Researcher: The target is the archaeal 50S ribosomal protein L18e: MYGTSNVNLRILIASLKKKSNFWKKVSELLSVPARKRITVNLGKLNDYKDGDIVVIPGKLVAGGQLDKKLTISCWRFSEAVLTKIKNSGSKVVSLHDLAMKDSNGNTLRLVA

The starting binder is a nanobody, numbered sequentially along its chain: EVQLVESGGGLVQAGGSLRLSCVASGIGANLDRMAWYRQPPGNERDWVATIVFEVITYADSVKGRFTVSRDNAKNTLYLQMNSLEPEDTATYYCWDILHKIWGQGTLVTVSS

Here is the predicted structure of the unmutated complex.
């Protein structure tokens, strides 16, 4: 029954299932096998507005440039993308902290 | 139910400083996800800064001059504005991201 080496992901998924429709969707997208989880290029985040809080239910990779000032939350970051985020003036917060303090999620942007 | 009241605006000479306050009240009020916006005369509201938990992002135009802080015991969000320029003249608003509530604004006028 433990199909993943990451018990923290399993705990996160379980807690998100109990929350709003936003977090249930995040839970569903994270529940797929790792090879099927979404991967988002950093440059895609320019579609959002300065000050937005964006949630990526998967991996964020360093493709492109980020010109916007965002608060970014995702399951996995590549090392290269963290450097680019720091240089862009955007910031990161953990999915766990965000979900614990905002069970509704109605002001968050889902990136998929 | 949540209410936000800004204060601290006024007339200041270029190069001066002001500290704006935003007091949150009402059941459910907290300062975990807040933003500052400003509306120059005759223009749209512009994003200034966002605070999400311990993480703060700033617009490039204010970075290094403006500082966001908060005092949770007083339920108050602050915007310390230093090295003010005439282009900073605007009505400043705080925004509660979670509850989608604006304050009424406080006018800052920077004279040359």
């Amino acid at each position: 029954m433990y199909g993943t080496s990451n018990v923290n992901l399993r705990i996160l998924i379980a807690s998100l299932k109990k929350k709003s429709n936003f977090w249930k969707k995040v839970s569903e997208l994270l529940s797929v096998p790792a090879r099927k989880r979404i991967t988002v290029n950093l440059g895609k985040l320019n579609d959002y507005k300065d000050g937005d809080i964006v949630v990526i239910p998967g991996k964020l990779v360093a493709g492109g440039q980020l010109d916007k000032k965002l608060t970014i939350s995702c399951w996995r970051f590549s090392e290269a993308v963290l450097t680019k985020i720091k240089n862009s003036g955007s910031k990161v917060v953990s999915l766990h902290d965000l979900a614990m303090k905002d069970s509704n999620g109605n002001t968050l942007r889902l990136v998929a | 139910e949540v209410q936000l009241v800004e204060s601290g605006g006024g007339l200041v000479q270029a190069g001066g400083s002001l500290r704006l306050s935003c007091v949150a009240s009402g059941i459910g009020a907290n300062l975990d996800r807040m933003a500052w916006y400003r509306q120059p005369p005759g223009n749209e509201r512009d994003w200034v800064a966002t605070i999400v938990f311990e993480v703060i992002t700033y617009a490039d135009s204010v970075k290094g001059r403006f500082t966001v802080s908060r005092d949770n015991a007083k339920n108050t969000l602050y915007l310390q504005m230093n090295s003010l320029e005439p282009e900073d003249t605007a009505t400043y608003y705080c925004w509660d991201i979670l509850h989608k509530i604006w304050g009424q604004g406080t006018l800052v006028t920077v004279s040359s």

Where do they meet?

Modeller: The site spans the target's strand residues Ile53, Thr71 and Lys91, helix residues Asp97, Leu98 and Lys101, and loop residues including Gly51, Lys69, Asp102 and Thr107. The nanobody uses all three CDR loops, plus framework residues Trp47 and Asp60. Every structure and binding effect here is a computational prediction, with no experimental measurement behind it.

Researcher: The first trial is Leu98Arg, in CDR3. The binder's leucine only grazes the target's Asp102 and Thr107. What happens?

Modeller: The modelled interface is essentially unchanged, so the parent sequence, our best design so far, stays. Arginine brushes the target's Lys101, Asn106 and Thr107 but forms no salt bridge with Asp102, so its charge apparently adds little.

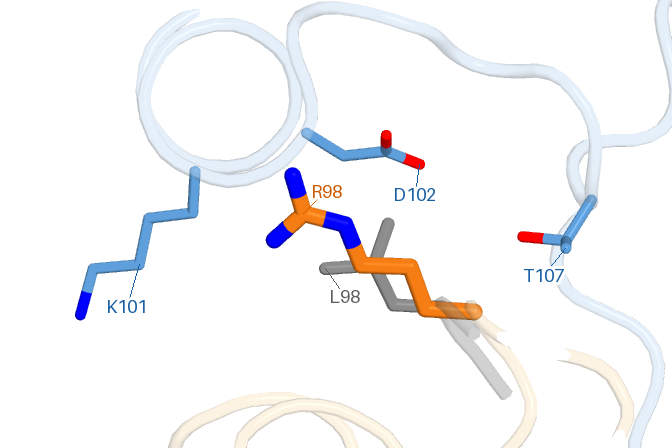
Leu98Arg, with the old side chain in gray, the new one in orange, and the target's Lys101, Asp102 and Thr107 in blue. Dashes in these pictures mark polar contacts in a single prediction; the discussion ignores those that don't recur across predictions.

Researcher: What about Arg33His, in CDR1? The arginine rests against the target's Ile53 and Asp102, forming a salt bridge with the latter.

Modeller: It underperforms badly in silico, with no reliable binding pose. Histidine is shorter and mostly uncharged, so it may lose the salt bridge without offering enough nonpolar contact in exchange.

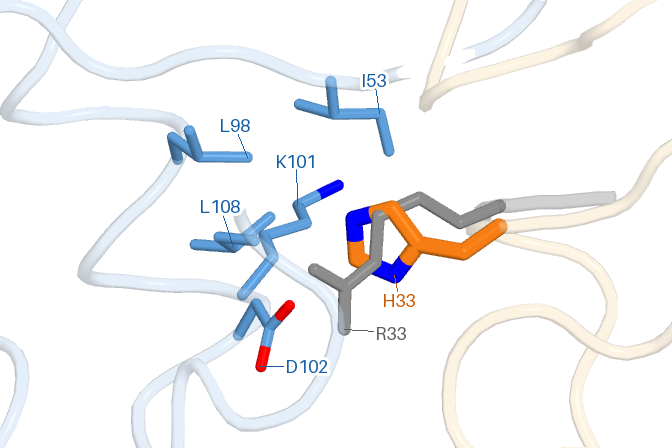
Arg33His beside the target's Ile53, Leu98, Lys101 and Asp102.

Researcher: In CDR3, the binder's Lys100 lies against the target's Thr107. How does Lys100Leu fare?

Modeller: It is predicted to bind far more weakly, and cannot be placed with confidence. Lysine's reach or charged tip may matter, though its contact with Thr107 hardly explains so large a loss.

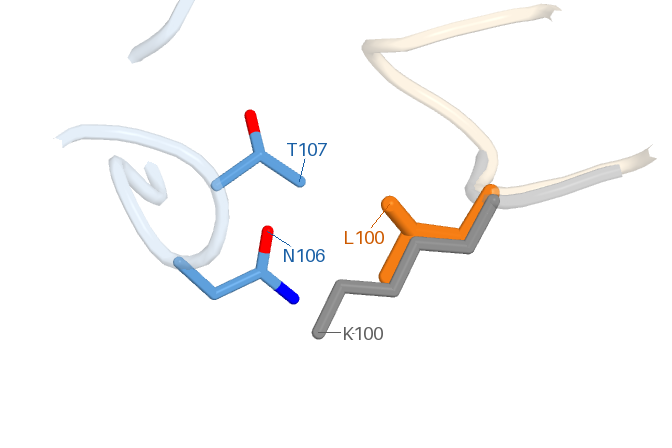
Lys100Leu overlaid on the parent's pose, near the target's Asn106 and Thr107.

Researcher: And Leu98Trp, replacing the binder leucine that skims the target's Asp102 and Thr107?

Modeller: The modelled interface deteriorates sharply, leaving no dependable pose. Since flexible arginine is tolerated here, the likely problem is fitting a broad, rigid double ring beside this polar target loop.

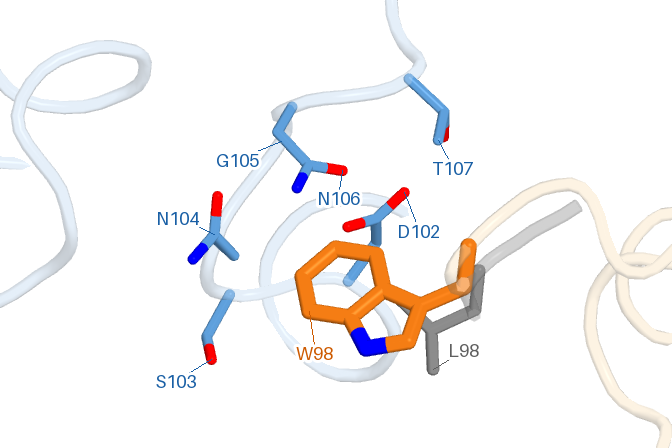
Leu98Trp alongside the target's loop from Asp102 to Thr107.

Researcher: Thr50His is in CDR2, where the threonine makes only slight contact with the target's Gly51. What is the result?

Modeller: Binding is predicted to be much weaker, and no convincing pose emerges. A lightly touching residue can still have little room around it, and histidine may crowd the target's backbone at Gly51.

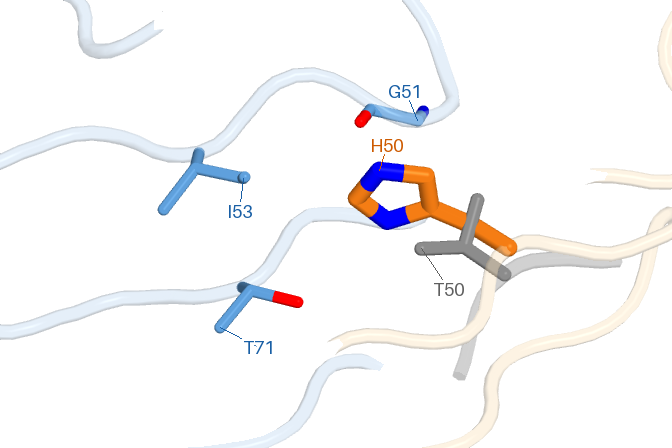
Thr50His near the target's Gly51, Ile53 and Thr71.

Researcher: How about Leu98His, again at the binder leucine that brushes the target's Asp102 and Thr107?

Modeller: It performs about as well as the parent sequence in silico and is not kept. Histidine lightly touches those same residues, along with the target's Asn104 and Asn106. The smaller polar ring seems to fit where tryptophan does not, without gaining a firm hold.

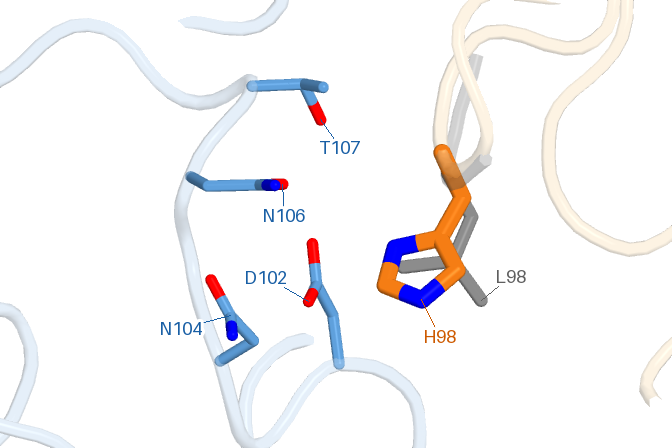
Leu98His with the target's Asp102, Asn104, Asn106 and Thr107.

Researcher: The binder's Thr57, in CDR2, sits against the target's Lys91. What does Thr57Ala do?

Modeller: The modelled interface deteriorates severely, and the pose becomes uncertain. Alanine lacks both threonine's hydroxyl and its branching methyl group, so it may be too small to support the contact with Lys91.

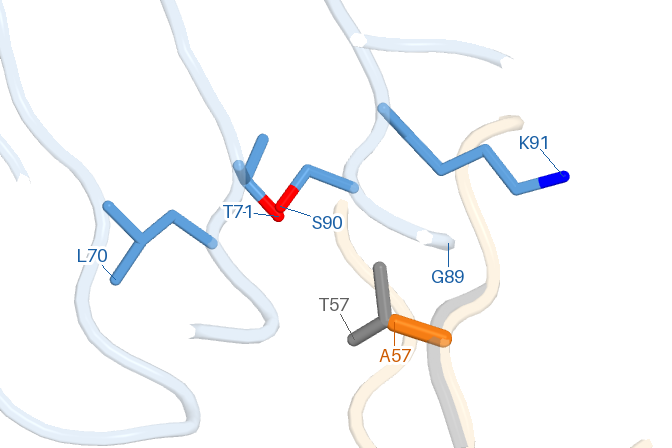
Thr57Ala overlaid on the parent's pose, near the target's Thr71, Ser90 and Lys91.

Researcher: Take Ile97Glu, in CDR3. The isoleucine packs against the target's Ile53 and Thr107.

Modeller: This variant underperforms by a wide margin in silico and has no trustworthy pose. Glutamate puts a negative charge where a hydrocarbon side chain meets the target's Ile53. Shielding that charge from water without a partner is probably costly.

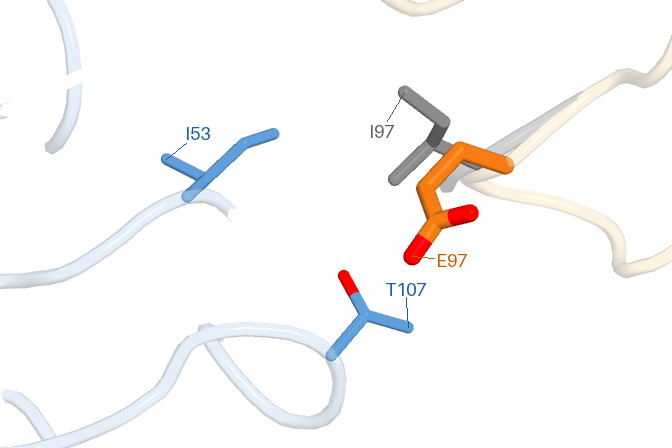
Ile97Glu beside the target's Ile53 and Thr107.

Researcher: What about Thr57Ile, at the binder threonine that leans on the target's Lys91?

Modeller: It is predicted to bind much more weakly, with no clear placement on the target. Isoleucine keeps threonine's branching but is longer and has no hydroxyl. Taken with alanine, this suggests a narrow size range, a need for the hydroxyl, or both.

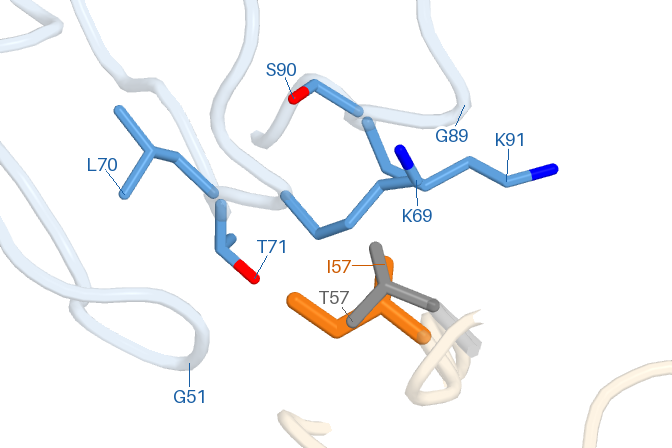
Thr57Ile near the target's Lys69, Thr71, Ser90 and Lys91.

Researcher: Arg33Phe replaces the binder arginine that contacts the target's Ile53 and pairs with Asp102. How does it compare?

Modeller: Predicted binding is about the same, so the parent sequence stands. The ring packs against the target's Ile53, Leu98 and Lys101. The binder's Asp32 gains a salt bridge with Lys101, and its Thr50 a hydrogen bond to the target's Gly51 backbone. These gains plausibly offset the lost pairing with Asp102, which is evidently dispensable.

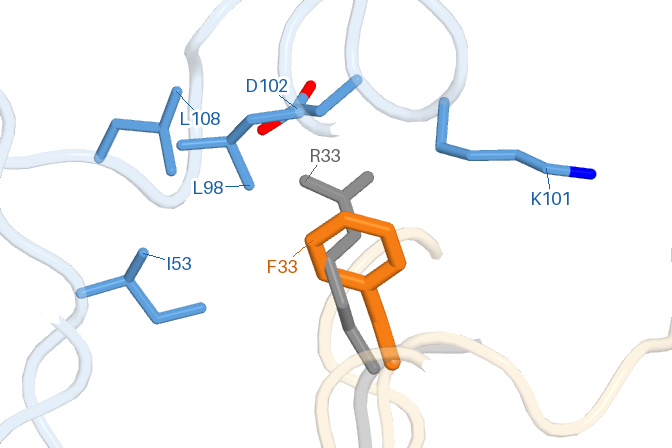
Arg33Phe among the target's Ile53, Leu98, Lys101 and Asp102.

Researcher: In CDR2, the binder's Phe53 lies on the target's helix at Asp97, Leu98 and Lys101. What comes of Phe53Leu?

Modeller: The modelled interface improves, and this becomes the parent sequence. Leucine keeps the contacts with the target's Asp97 and Lys101 but no longer packs on its Leu98. The binder's Ile97 also loses its packing on the target's Ile53, and Lys100 its packing on Thr107. A smaller side chain may sit more easily on the helix, but these contact losses do not explain the gain.

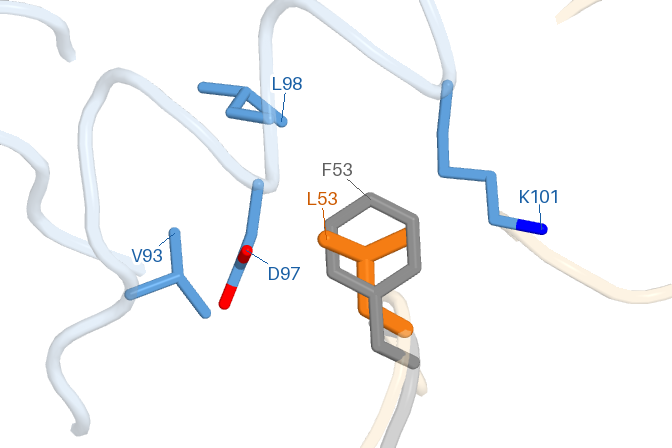
Phe53Leu beside the target's Val93, Asp97, Leu98 and Lys101.

Researcher: On that background comes Leu98Gln. The binder's leucine still only grazes the target's Asp102 and Thr107.

Modeller: It outperforms the parent sequence in silico and is carried forward. Glutamine itself just brushes Thr107, and the gains appear elsewhere. The binder's Asp32 packs against the target's Lys101, while its Ile97 regains the target's Ile53 and makes a backbone hydrogen bond to Thr107. A slim, neutral, polar side chain may let CDR3 settle better, although arginine and histidine were tried on a different parent sequence.

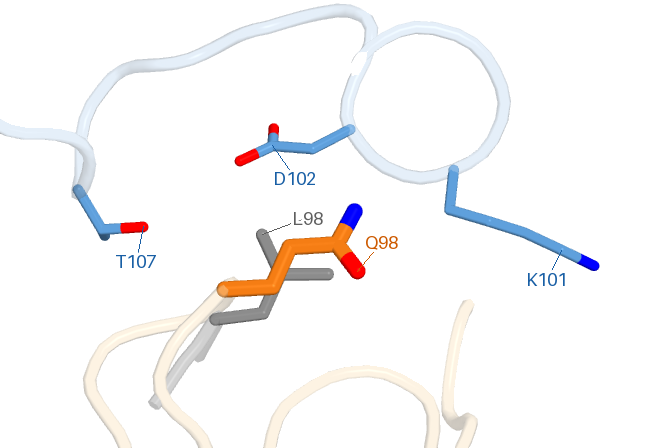
Leu98Gln with the target's Lys101, Asp102 and Thr107.

Researcher: Now Arg33Met. Here the binder's arginine contacts the target's Ile53, forms its salt bridge with Asp102 and hydrogen-bonds to Thr107.

Modeller: The variant is predicted to bind more tightly and becomes the parent sequence. Methionine gives up those polar bonds and packs against the target's Leu98 and Asp102, while the binder's Gln98 gains a hydrogen bond to the target's Lys101 backbone. Phenylalanine also reaches the target's Leu98, so this patch seems to accept nonpolar side chains. Methionine's flexibility may suit it better than a ring does.

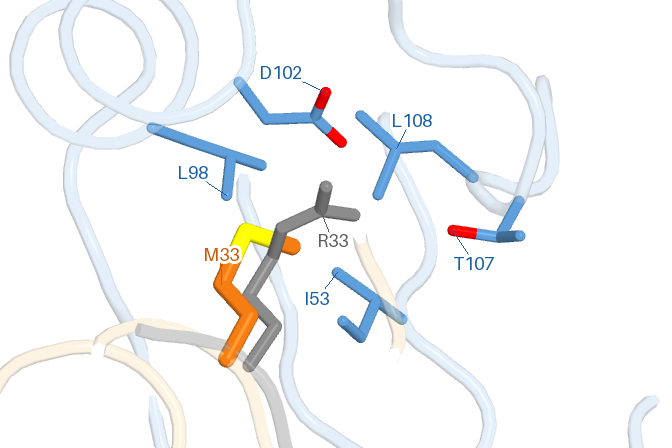
Arg33Met among the target's Ile53, Leu98, Asp102 and Thr107.

Researcher: What does Ile97Glu do in this parent sequence, where the isoleucine again rests on the target's Ile53 and Thr107?

Modeller: The modelled interface deteriorates greatly. The nanobody takes up a different pose, with the glutamate against the target's Ser94. A large loss on both backgrounds supports the idea that the patch at Ile53 needs a nonpolar partner.

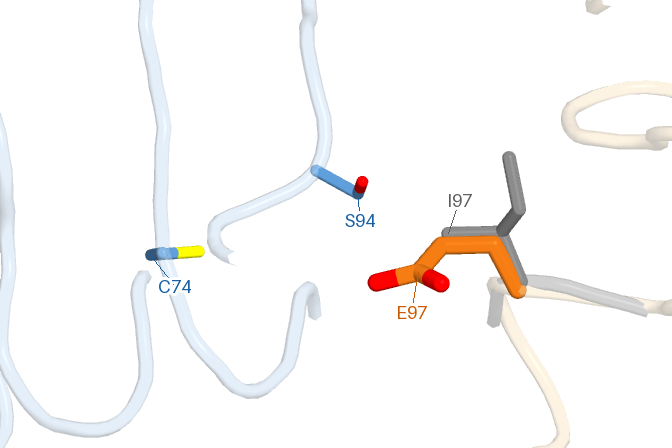
Ile97Glu near the target's Cys74 and Ser94, with the parent binder overlaid on the variant's pose.

Researcher: And Lys100Tyr? The binder's lysine is once more packed against the target's Thr107.

Modeller: In silico it underperforms heavily, with no credible pose. Neither leucine nor tyrosine substitutes for lysine, which hints at a need for flexibility or positive charge. No salt bridge is seen for the lysine, so the cause remains unclear.

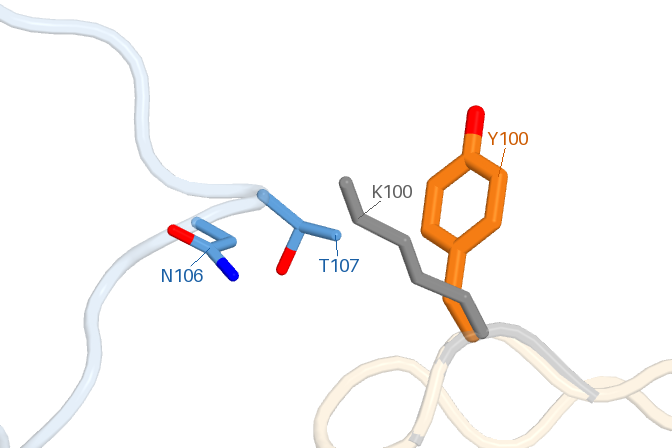
Lys100Tyr overlaid on the parent's pose, near the target's Asn106 and Thr107.

Researcher: Thr50Pro changes the binder threonine that lightly touches the target's Gly51. How does that go?

Modeller: Predicted binding is far weaker, and the model settles on no pose. Proline restricts the backbone and removes its amide hydrogen, which could distort the base of CDR2. Both proline and histidine also lack the hydroxyl that may help threonine sit beside Gly51.

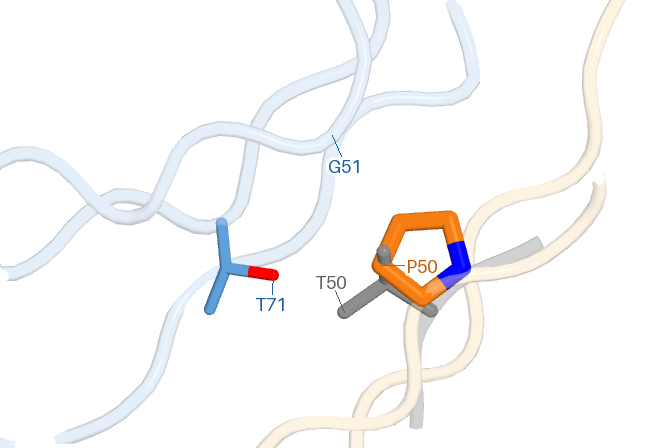
Thr50Pro overlaid on the parent's pose, near the target's Gly51 and Thr71.

Researcher: What of Thr57Val? The binder's threonine now contacts the target's Ser90 as well as Lys91.

Modeller: The modelled interface holds roughly steady, and the parent sequence is retained. Valine packs against the target's Lys69 and Lys91, and the binder's Thr50 gains a hydrogen bond to the target's Gly51 backbone. Valine has nearly threonine's shape, so size probably matters more than the hydroxyl, though alanine and isoleucine were tried on the starting design.

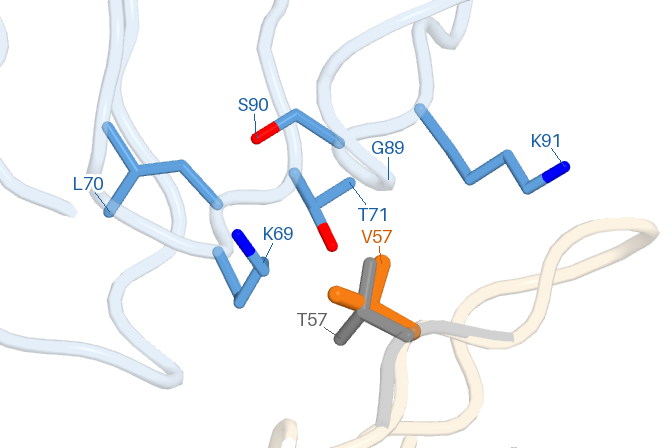
Thr57Val with the target's Lys69, Thr71, Ser90 and Lys91.

Researcher: Which design comes out best overall?

Modeller: The one carrying Arg33Met, Phe53Leu and Leu98Gln. It far outperforms the starting design in silico, and its interface is predicted with confidence.

Its sequence is: EVQLVESGGGLVQAGGSLRLSCVASGIGANLDMMAWYRQPPGNERDWVATIVLEVITYADSVKGRFTVSRDNAKNTLYLQMNSLEPEDTATYYCWDIQHKIWGQGTLVTVSS

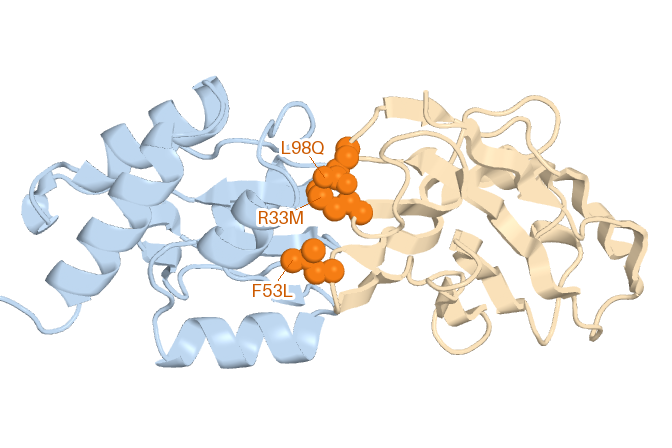
The final complex, with the target in pale blue, the binder in pale orange and the side chains that differ from the start as orange spheres.

Researcher: So what does this target want from a binder?

Modeller: The predictions favor moderately sized nonpolar side chains on and around the target's helix and Ile53. Binder Met33 meets the target's Leu98 and Asp102, binder Leu53 meets Asp97 and Lys101, and binder Ile97 covers Ile53 and Thr107. They also favor a slim, neutral, polar residue at binder position 98, where glutamine bonds to the target's Lys101 backbone. Binder position 57 suits a small branched residue, threonine or valine, against Lys91. Binder Thr50 and Lys100 are best retained despite their modest contacts.

The binder's Trp47 on the target's Asp50, Gly51 and Lys69, its Val52 on Ile53 and Thr71, its Val55 on Lys91 and Val93, and its Asp60 salt bridge with Lys69 complete the modelled interface, though no trial tests them.

In the binder, the predictions argue against histidine at 33, histidine or proline at 50, alanine or isoleucine at 57, negative charge at 97, tryptophan at 98, and leucine or tyrosine at 100.